Substitutions in a nanobody designed against HypA

The starting design was a 117-residue nanobody modelled against the hydrogenase maturation factor HypA from Haloarculaceae, where it sat mainly along the target's N-terminal helix.

Target sequence: MHEFSIAAQILDTAREHAEEEGASYVTRLEIEVGEASHVNPRQLETCMDAAKTDTIAAQATVEIETAAPYAECACGWRGEPAVAENALVYAPDLTCPSCGERIDLAGGDSCRLMSLTVSDEVSDTEESADERESGETA

Starting nanobody: QLQLVESGGGLVQAGGSLRLSCTASGSADTMGWFRQGPGKEREFVAVISKSGAITYYVDSVKGRFTISRDNAKNTLYLQMNSLKSEDTAVYYCAAEIIRGGYWYDYWGKGTRVTVSS

Backbone model:
């Protein structure tokens, strides 16, 4: 369920952003998979390819990058928090190593849409057909 | 803790239809349906995004099953048409809540669907 539901959430986010821009199509999706997210990037790519088929992102290229966990503290410390040795549980230490205060991850703990590219024209086969439409997607 | 309660299962003849419902005790992000047939492992059936705009189905049910949700009622649906004997299973509602970078998975107790030939 995780990879499929993550793919669905990413596609829903991309659709919302494309509609806000008034675009007809999504042509590129750049996704970040945090190393602390427990998400398999190869499985996510497969799920994205399957789930995008009936969406405005059907023709989008999907680019997936991995990212190390990253945190920031109000005391000025920035860096990669320690990760539990138990590989089955990615449980980053959310205690600042400099001042001992509680910190939040700034990245590397989730899957997120980093960027998308939108168009009123599909990149290949659908451009001519969509040029005749009003250009509204909703 | 999020609670999920399925309903709508029953005995139906092949070619028939059933509509499953799942009422959640609160708001959930992604929701979906799984099933477990006799002597089989639990398998994925369908998933729907929080907005309802993104859906995905296992190939064996495409064109026959439709997943939907009503967020005002915190209710998930599965419309099952053209039922076959291989659709006989316990159907489980599943929901996921993402909070602070963590996933919380919730499962219903299941509702039984029996498709007779």
């Amino acid at each position: 369920m995780h990879e499929f539901s993550i793919a669905a959430q990413i596609l829903d986010t991309a659709r919302e952003h494309a509609e806000e821009e008034g675009a007809s199509y999504v042509t590129r999706l750049e996704i970040e998979v945090g190393e602390a997210s427990h998400v398999n990037p190869r499985q996510l790519e497969t799920c994205m390819d399957a789930a995008k088929t009936d969406t405005i992102a059907a023709q989008a290229t999907v680019e997936i990058e991995t990212a190390a966990p990253y945190a920031e503290c109000a005391c000025g410390w920035r860096g990669e928090p320690a990760v539990a040795e138990n590989a089955l549980v990615y449980a980053p230490d959310l205690t600042c190593p400099s001042c001992g205060e509680r910190i939040d991850l700034a990245g590397g703990d989730s899957c997120r849409l980093m960027s998308l590219t939108v168009s009123d024209e599909v990149s290949d086969t659908e451009e001519s057909a969509d040029e005749r439409e009003s250009g509204e997607t909703a | 803790q999020l609670q999920l309660v399925e309903s709508g299962g029953g005995l139906v003849q092949a070619g028939g239809s059933l509509r499953l419902s799942c009422t959640a005790s609160g708001s959930a992000d992604t929701m979906g349906w799984f099933r477990q047939g006799p002597g089989k492992e639990r398998e994925f059936v369908a998933v729907i995004s929080k907005s309802g705009a993104i859906t995905y189905y296992v190939d064996s049910v495409k064109g026959r099953f439709t997943i939907s949700r009503d967020n005002a009622k915190n209710t998930l649906y599965l419309q099952m048409n053209s039922l076959k004997s291989e659709d006989t299973a316990v159907y489980y509602c599943a929901a996921e809540i993402i909070r602070g970078g963590y996933w919380y998975d919730y499962w219903g107790k299941g509702t039984r669907v029996t498709v007779s030939s």

Residues are numbered sequentially along each chain, not by an antibody scheme. At the start of the helix, the binder's Phe34 lay against target Met1 and its Thr30 against Ser5, while its Glu96 hydrogen-bonded to His2 and Ser5. Binder Trp103 covered target His2, Ile6, Ser37 and Val39. Further along, binder Ser49 and Ser51 both hydrogen-bonded to target Asp12, with Ser51 also reaching Arg15. Binder Ile54 rested on target Ala8, Leu11 and Asp12, and binder Tyr56 on target Phe4 and Ala50.

All structures and changes in binding described here came from prediction, not experiment. Each mutant was made from the working design, the best one up to that point.

1. Ser51Leu with Tyr102Asn was predicted to be harmful. The mutant could not be placed reliably on the target. Binder Tyr102 had made no consistent contact, whereas leucine cannot form the hydrogen bonds that the Ser51 hydroxyl offered target Asp12 and Arg15. That made position 51 the likelier cause, though the pair could not prove it.

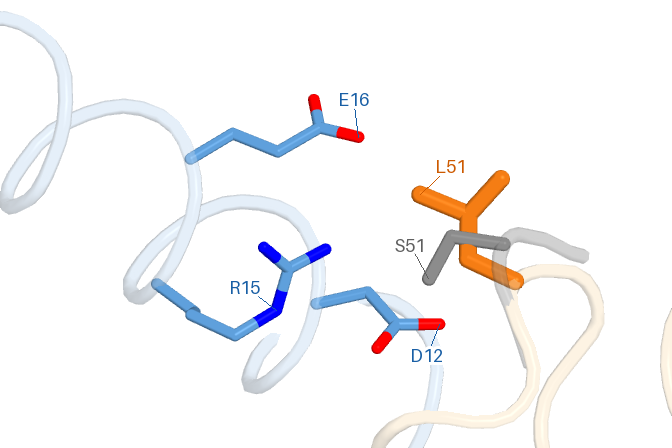
Ser51Leu is shown with the old side chain in gray, the new one in orange, and target Asp12, Arg15 and Glu16 in blue. Dashes in these pictures mark polar contacts in a single prediction; the discussion ignores those that don't recur across predictions.

2. Asp29Val with Trp103His left predicted affinity about the same and was not kept. The smaller histidine held on to target His2 and Ile6 but lost Ser37 and Val39. Meanwhile Val29 settled against target Gln9, binder Thr30 gained a hydrogen bond to target Ser5, and binder Phe44 met target Phe4. Gains and losses may have cancelled.

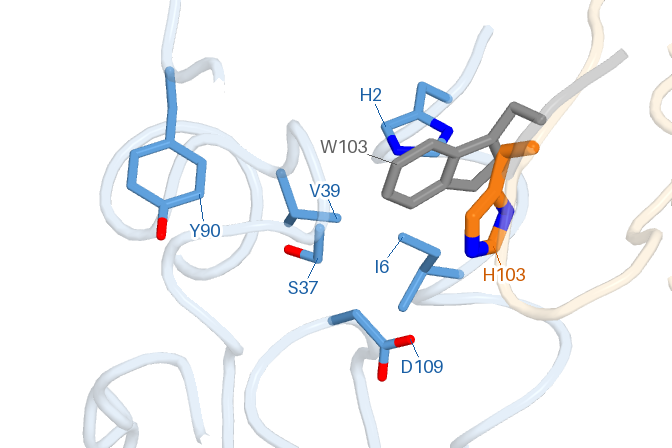
Trp103His is shown among target residues including His2, Ile6, Ser37 and Val39.

3. Ile54Asn with Asp105His made the nanobody far less likely to bind, by the model. No dependable arrangement of the complex emerged. Binder Asp105 had only grazed target His2, so suspicion fell mainly on putting a polar amide against the nonpolar Ala8 and Leu11 of the target, although neither substitution was tested alone.

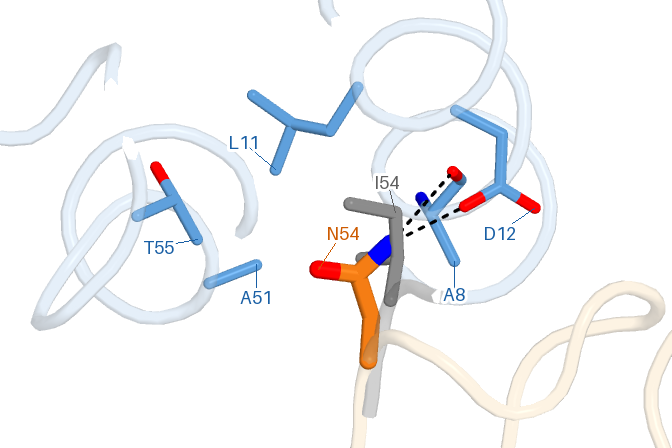
Ile54Asn is shown with target Ala8, Leu11, Asp12, Ala51 and Thr55.

4. Asp105Thr was predicted to be harmless but no improvement, and was set aside. The threonine leaned on target Met1, and binder Phe44 and Ile98 picked up target Phe4 and Gln9, respectively. Perhaps offsetting this, binder Glu96 lost its hydrogen bond to target His2, and Trp103 came away from target Ser37 and Val39.

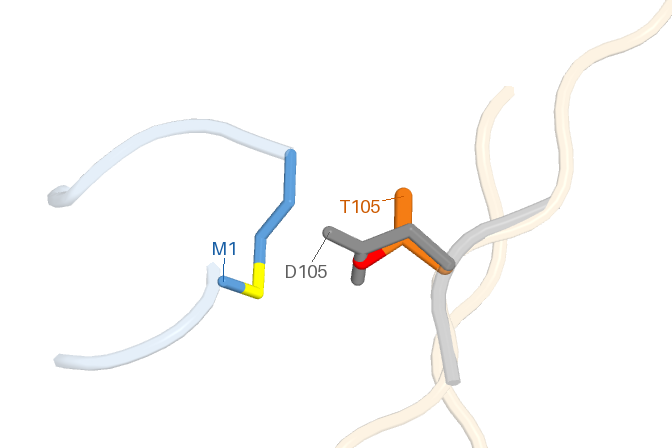
Asp105Thr is shown beside target Met1, with the old binder laid onto the new pose.

5. With Ser49Glu, predicted affinity decreased sharply. The serine had hydrogen-bonded to target Asp12, and the mutant found no convincing way to sit. A longer, negatively charged side chain would probably both crowd the helix and repel that aspartate.

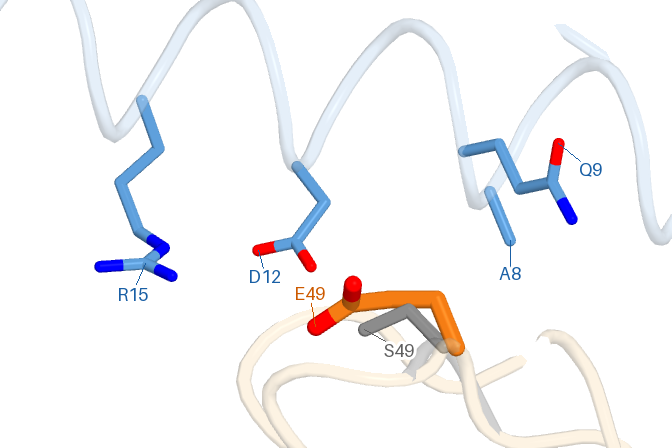
Ser49Glu is laid onto the earlier pose, near target Ala8, Gln9, Asp12 and Arg15.

6. Ser49Arg was also predicted to be very harmful. Arginine could in principle pair with target Asp12, yet the binder's placement again became uncertain. Since both charges failed, lack of room was the simplest shared explanation.

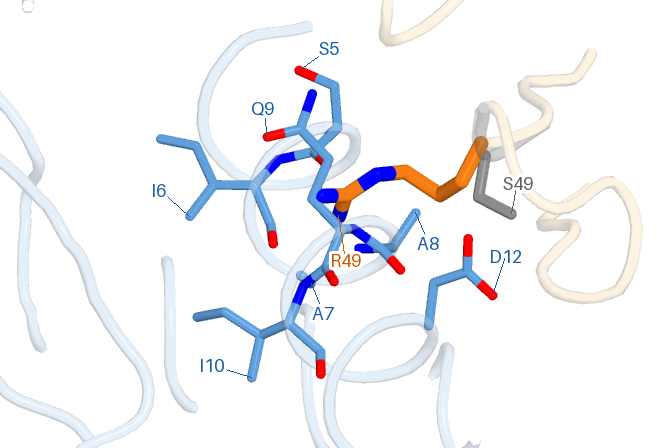
Ser49Arg is laid onto the earlier pose, beside target residues including Ser5, Ala8, Gln9 and Asp12.

7. Ser49Thr made little difference to predicted binding, so the starting design stayed. Threonine preserved the hydrogen bond to target Asp12 and nestled against Ala8 and Asp12, while binder Thr30 gained a hydrogen bond to target Ser5. A small hydroxyl side chain apparently sufficed in this setting.

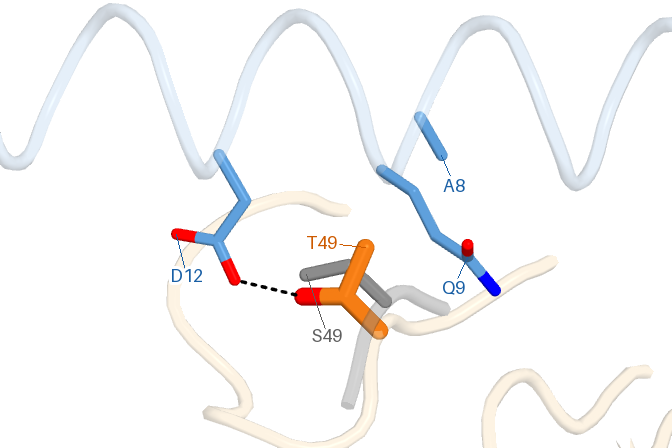
Ser49Thr is shown with target Ala8, Gln9 and Asp12.

8. Lys50Ser with Glu96Asp increased predicted affinity, and this mutant became the working design. Lys50 had merely brushed target Asp12, whereas Ser50 hydrogen-bonded to target Gln9. Asp96 kept the bond to target Ser5 but gave up the one to His2, and binder Phe44 came against target Phe4. Shorter side chains may have let the helix seat more closely, but the credit could not be divided between them.

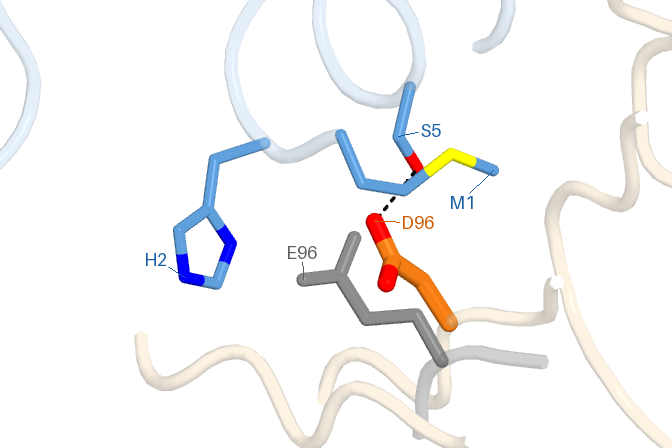
Glu96Asp is shown with target Met1, His2 and Ser5.

9. Tyr102Arg with Trp103Asp was less likely to bind than the new working design, by the model. Arg102 formed a salt bridge with target Asp109, and Asp103 hydrogen-bonded to target His2. However, the tryptophan's contact with target Ile6 disappeared, as did a hydrogen bond that binder Asp105 had been making to His2. The new polar pairs, which must compete with water, probably did not repay those losses.

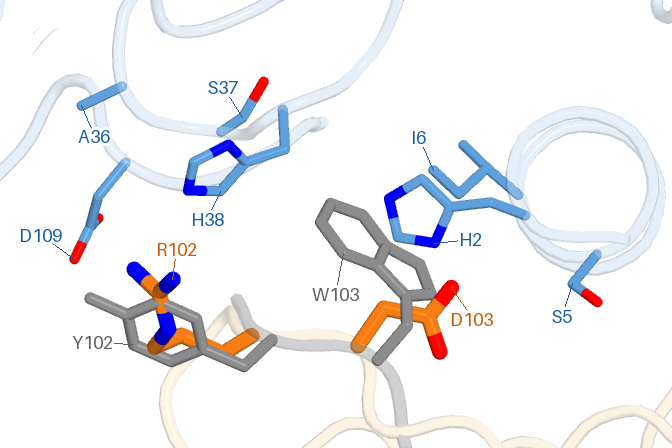
Tyr102Arg and Trp103Asp are shown with target residues including His2, Ile6 and Asp109.

10. Ser49Thr with Tyr102Trp brought a large decrease in predicted affinity. Thr49 retained the serine's contacts, but binder Ser50 lost its hydrogen bond to target Gln9, and Ser51 its backbone bond to target Asp12. Trp102 only skimmed target Ala36, His38 and Asp109, so its extra bulk seemed to offer little in return.

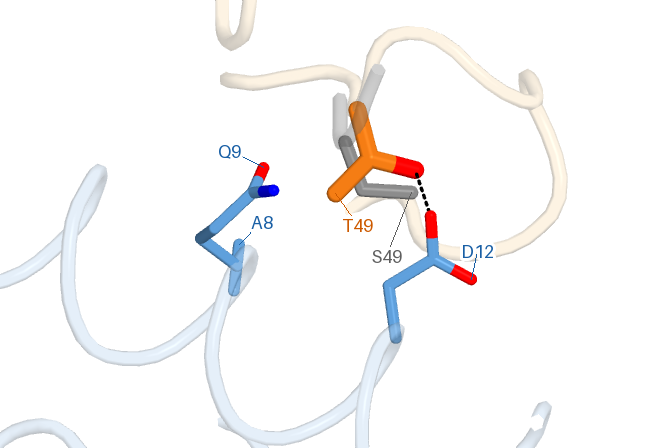
Ser49Thr is shown facing target Ala8, Gln9 and Asp12.

11. Gly32Tyr was predicted to be strongly harmful. Where glycine had made no lasting contact, tyrosine reached target Met1. But packing was lost between binder Phe44, Ser49 and Tyr56 and target Phe4, Asp12 and Ala51, respectively. Such scattered losses suggested that the large, rigid ring had wedged the surfaces apart.

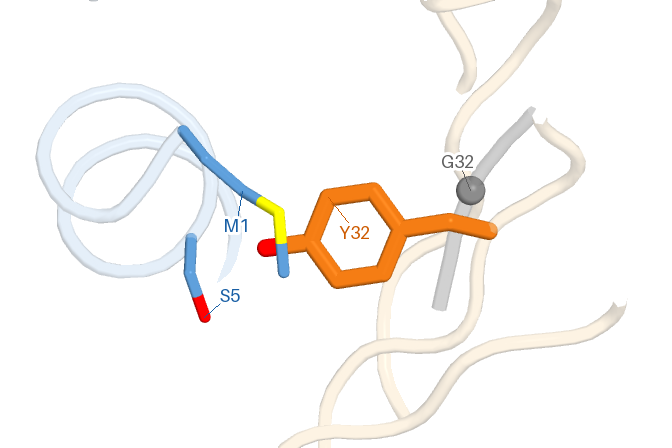
Gly32Tyr is shown with target Met1 and Ser5.

12. Ser49Thr, now alone on the working design, decreased predicted affinity. Its own contacts were unchanged and binder Ile54 gained target Thr55, but the Ser50 bond to target Gln9 and the Ser51 backbone bond to target Asp12 vanished again. The extra methyl, tolerated in mutant 7, seemingly disturbed the network that formed after mutant 8. The steeper drop in mutant 10 implied that Tyr102Trp had added harm there.

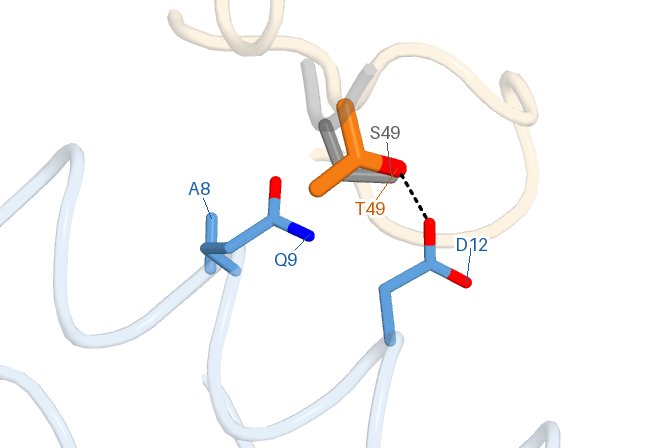
The single substitution Ser49Thr is shown beside target Ala8, Gln9 and Asp12.

13. Ile54Val with Trp103Met left the nanobody much less likely to bind, by the model. The contacts did not explain this. Valine still touched target Ala8, Leu11 and Asp12, and methionine lay on target His2, Ser5 and Ile6, with a backbone hydrogen bond to His2. Both residues were smaller and may have buried less surface, but either could have been responsible.

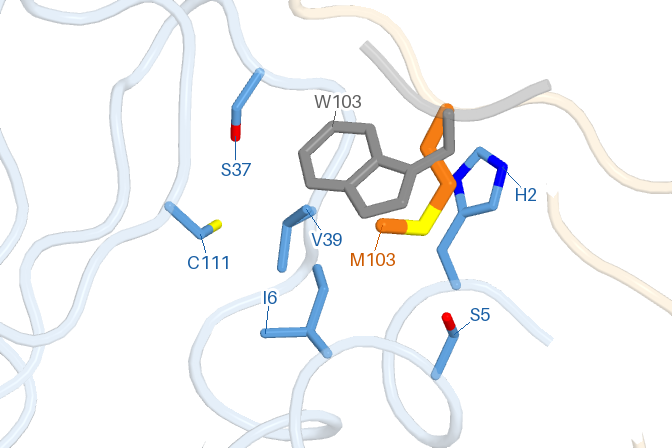
Trp103Met is shown with target residues including His2, Ser5 and Ile6.

14. Ser51Leu on its own caused a steep fall in predicted affinity. The serine had hydrogen-bonded to target Asp12 and Arg15, and with leucine no trustworthy complex was obtained. This supported the suspicion from mutant 1 that a bulky hydrocarbon was poorly suited to that charged patch.

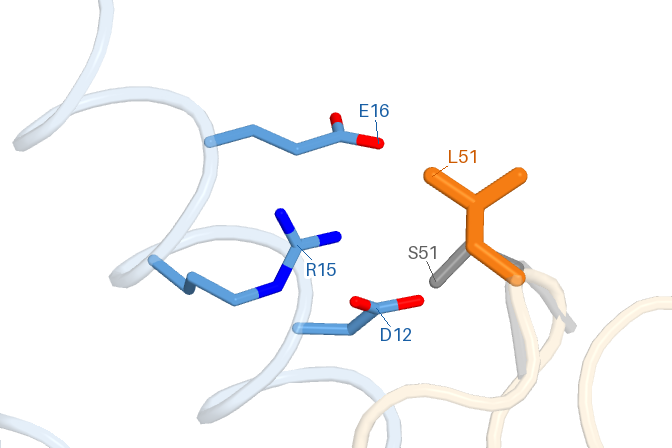
Ser51Leu is shown near target Asp12, Arg15 and Glu16.

15. Ser51Glu was likewise predicted to be very harmful. The binder again had no well-defined position. Glutamate might have paired with target Arg15, but would also have approached Asp12. Taken with leucine, this suggested a site that needed a small side chain able to hydrogen-bond to both charges.

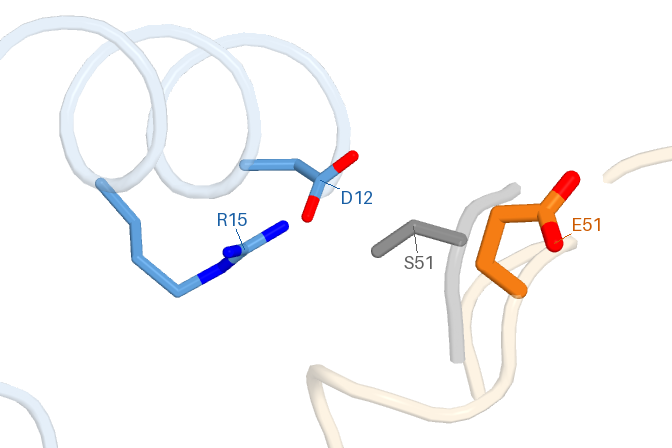
Ser51Glu is shown with target Asp12 and Arg15.

16. Gly32Leu was predicted to be helpful and was carried forward. The leucine itself made only glancing contact with target Ser5, but binder Ile54 gained target Thr55 and binder Trp107 gained target Met1. The benefit therefore looked indirect. Leucine may have filled space on the binder's face and steadied its neighbours, where tyrosine had been too large.

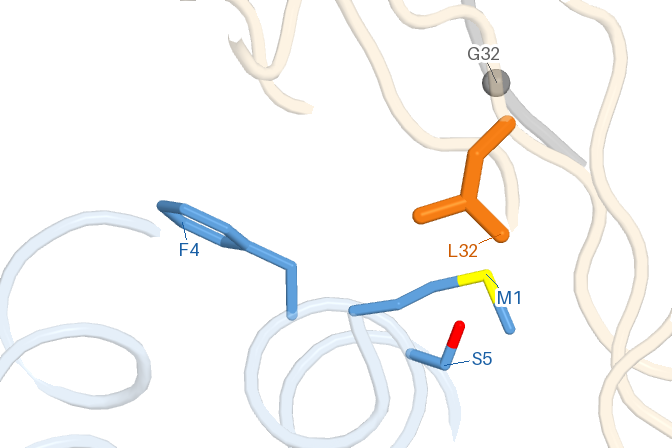
Gly32Leu is shown with target Met1, Phe4 and Ser5.

The best design overall carried Gly32Leu, Lys50Ser and Glu96Asp. By the model it was far more likely to bind than the starting nanobody, although confidence in its interface was only moderate.

Final nanobody: QLQLVESGGGLVQAGGSLRLSCTASGSADTMLWFRQGPGKEREFVAVISSSGAITYYVDSVKGRFTISRDNAKNTLYLQMNSLKSEDTAVYYCAADIIRGGYWYDYWGKGTRVTVSS

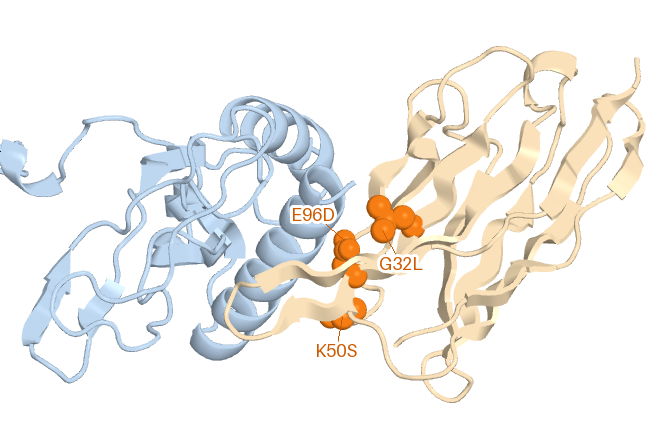
The final complex is shown with the target in pale blue, the binder in pale orange, and the side chains changed by Gly32Leu, Lys50Ser and Glu96Asp as orange spheres.

The predictions favored a binder that met the polar side of HypA's first helix with short hydrogen-bonding residues. Serines at binder positions 49, 50 and 51 served target Gln9, Asp12 and Arg15, while binder Thr30 and Asp96 served target Ser5. Around these, they favored keeping substantial nonpolar side chains: binder Ile54 over target Ala8 and Leu11, Phe44 and Tyr56 around target Phe4, Trp103 on target Ile6, and Phe34 and Trp107 on target Met1. At binder position 32, leucine was preferred to glycine or tyrosine.

The changes to avoid, by the same predictions, were long or charged residues at 49 and 51, and even threonine at 49 once Ser50 and Asp96 were present. Shrinking Ile54 or Trp103, or making them polar, was tried only alongside other substitutions and never helped. A new salt bridge or packing contact was no guarantee of better predicted binding when it came at the cost of the existing fit along the helix.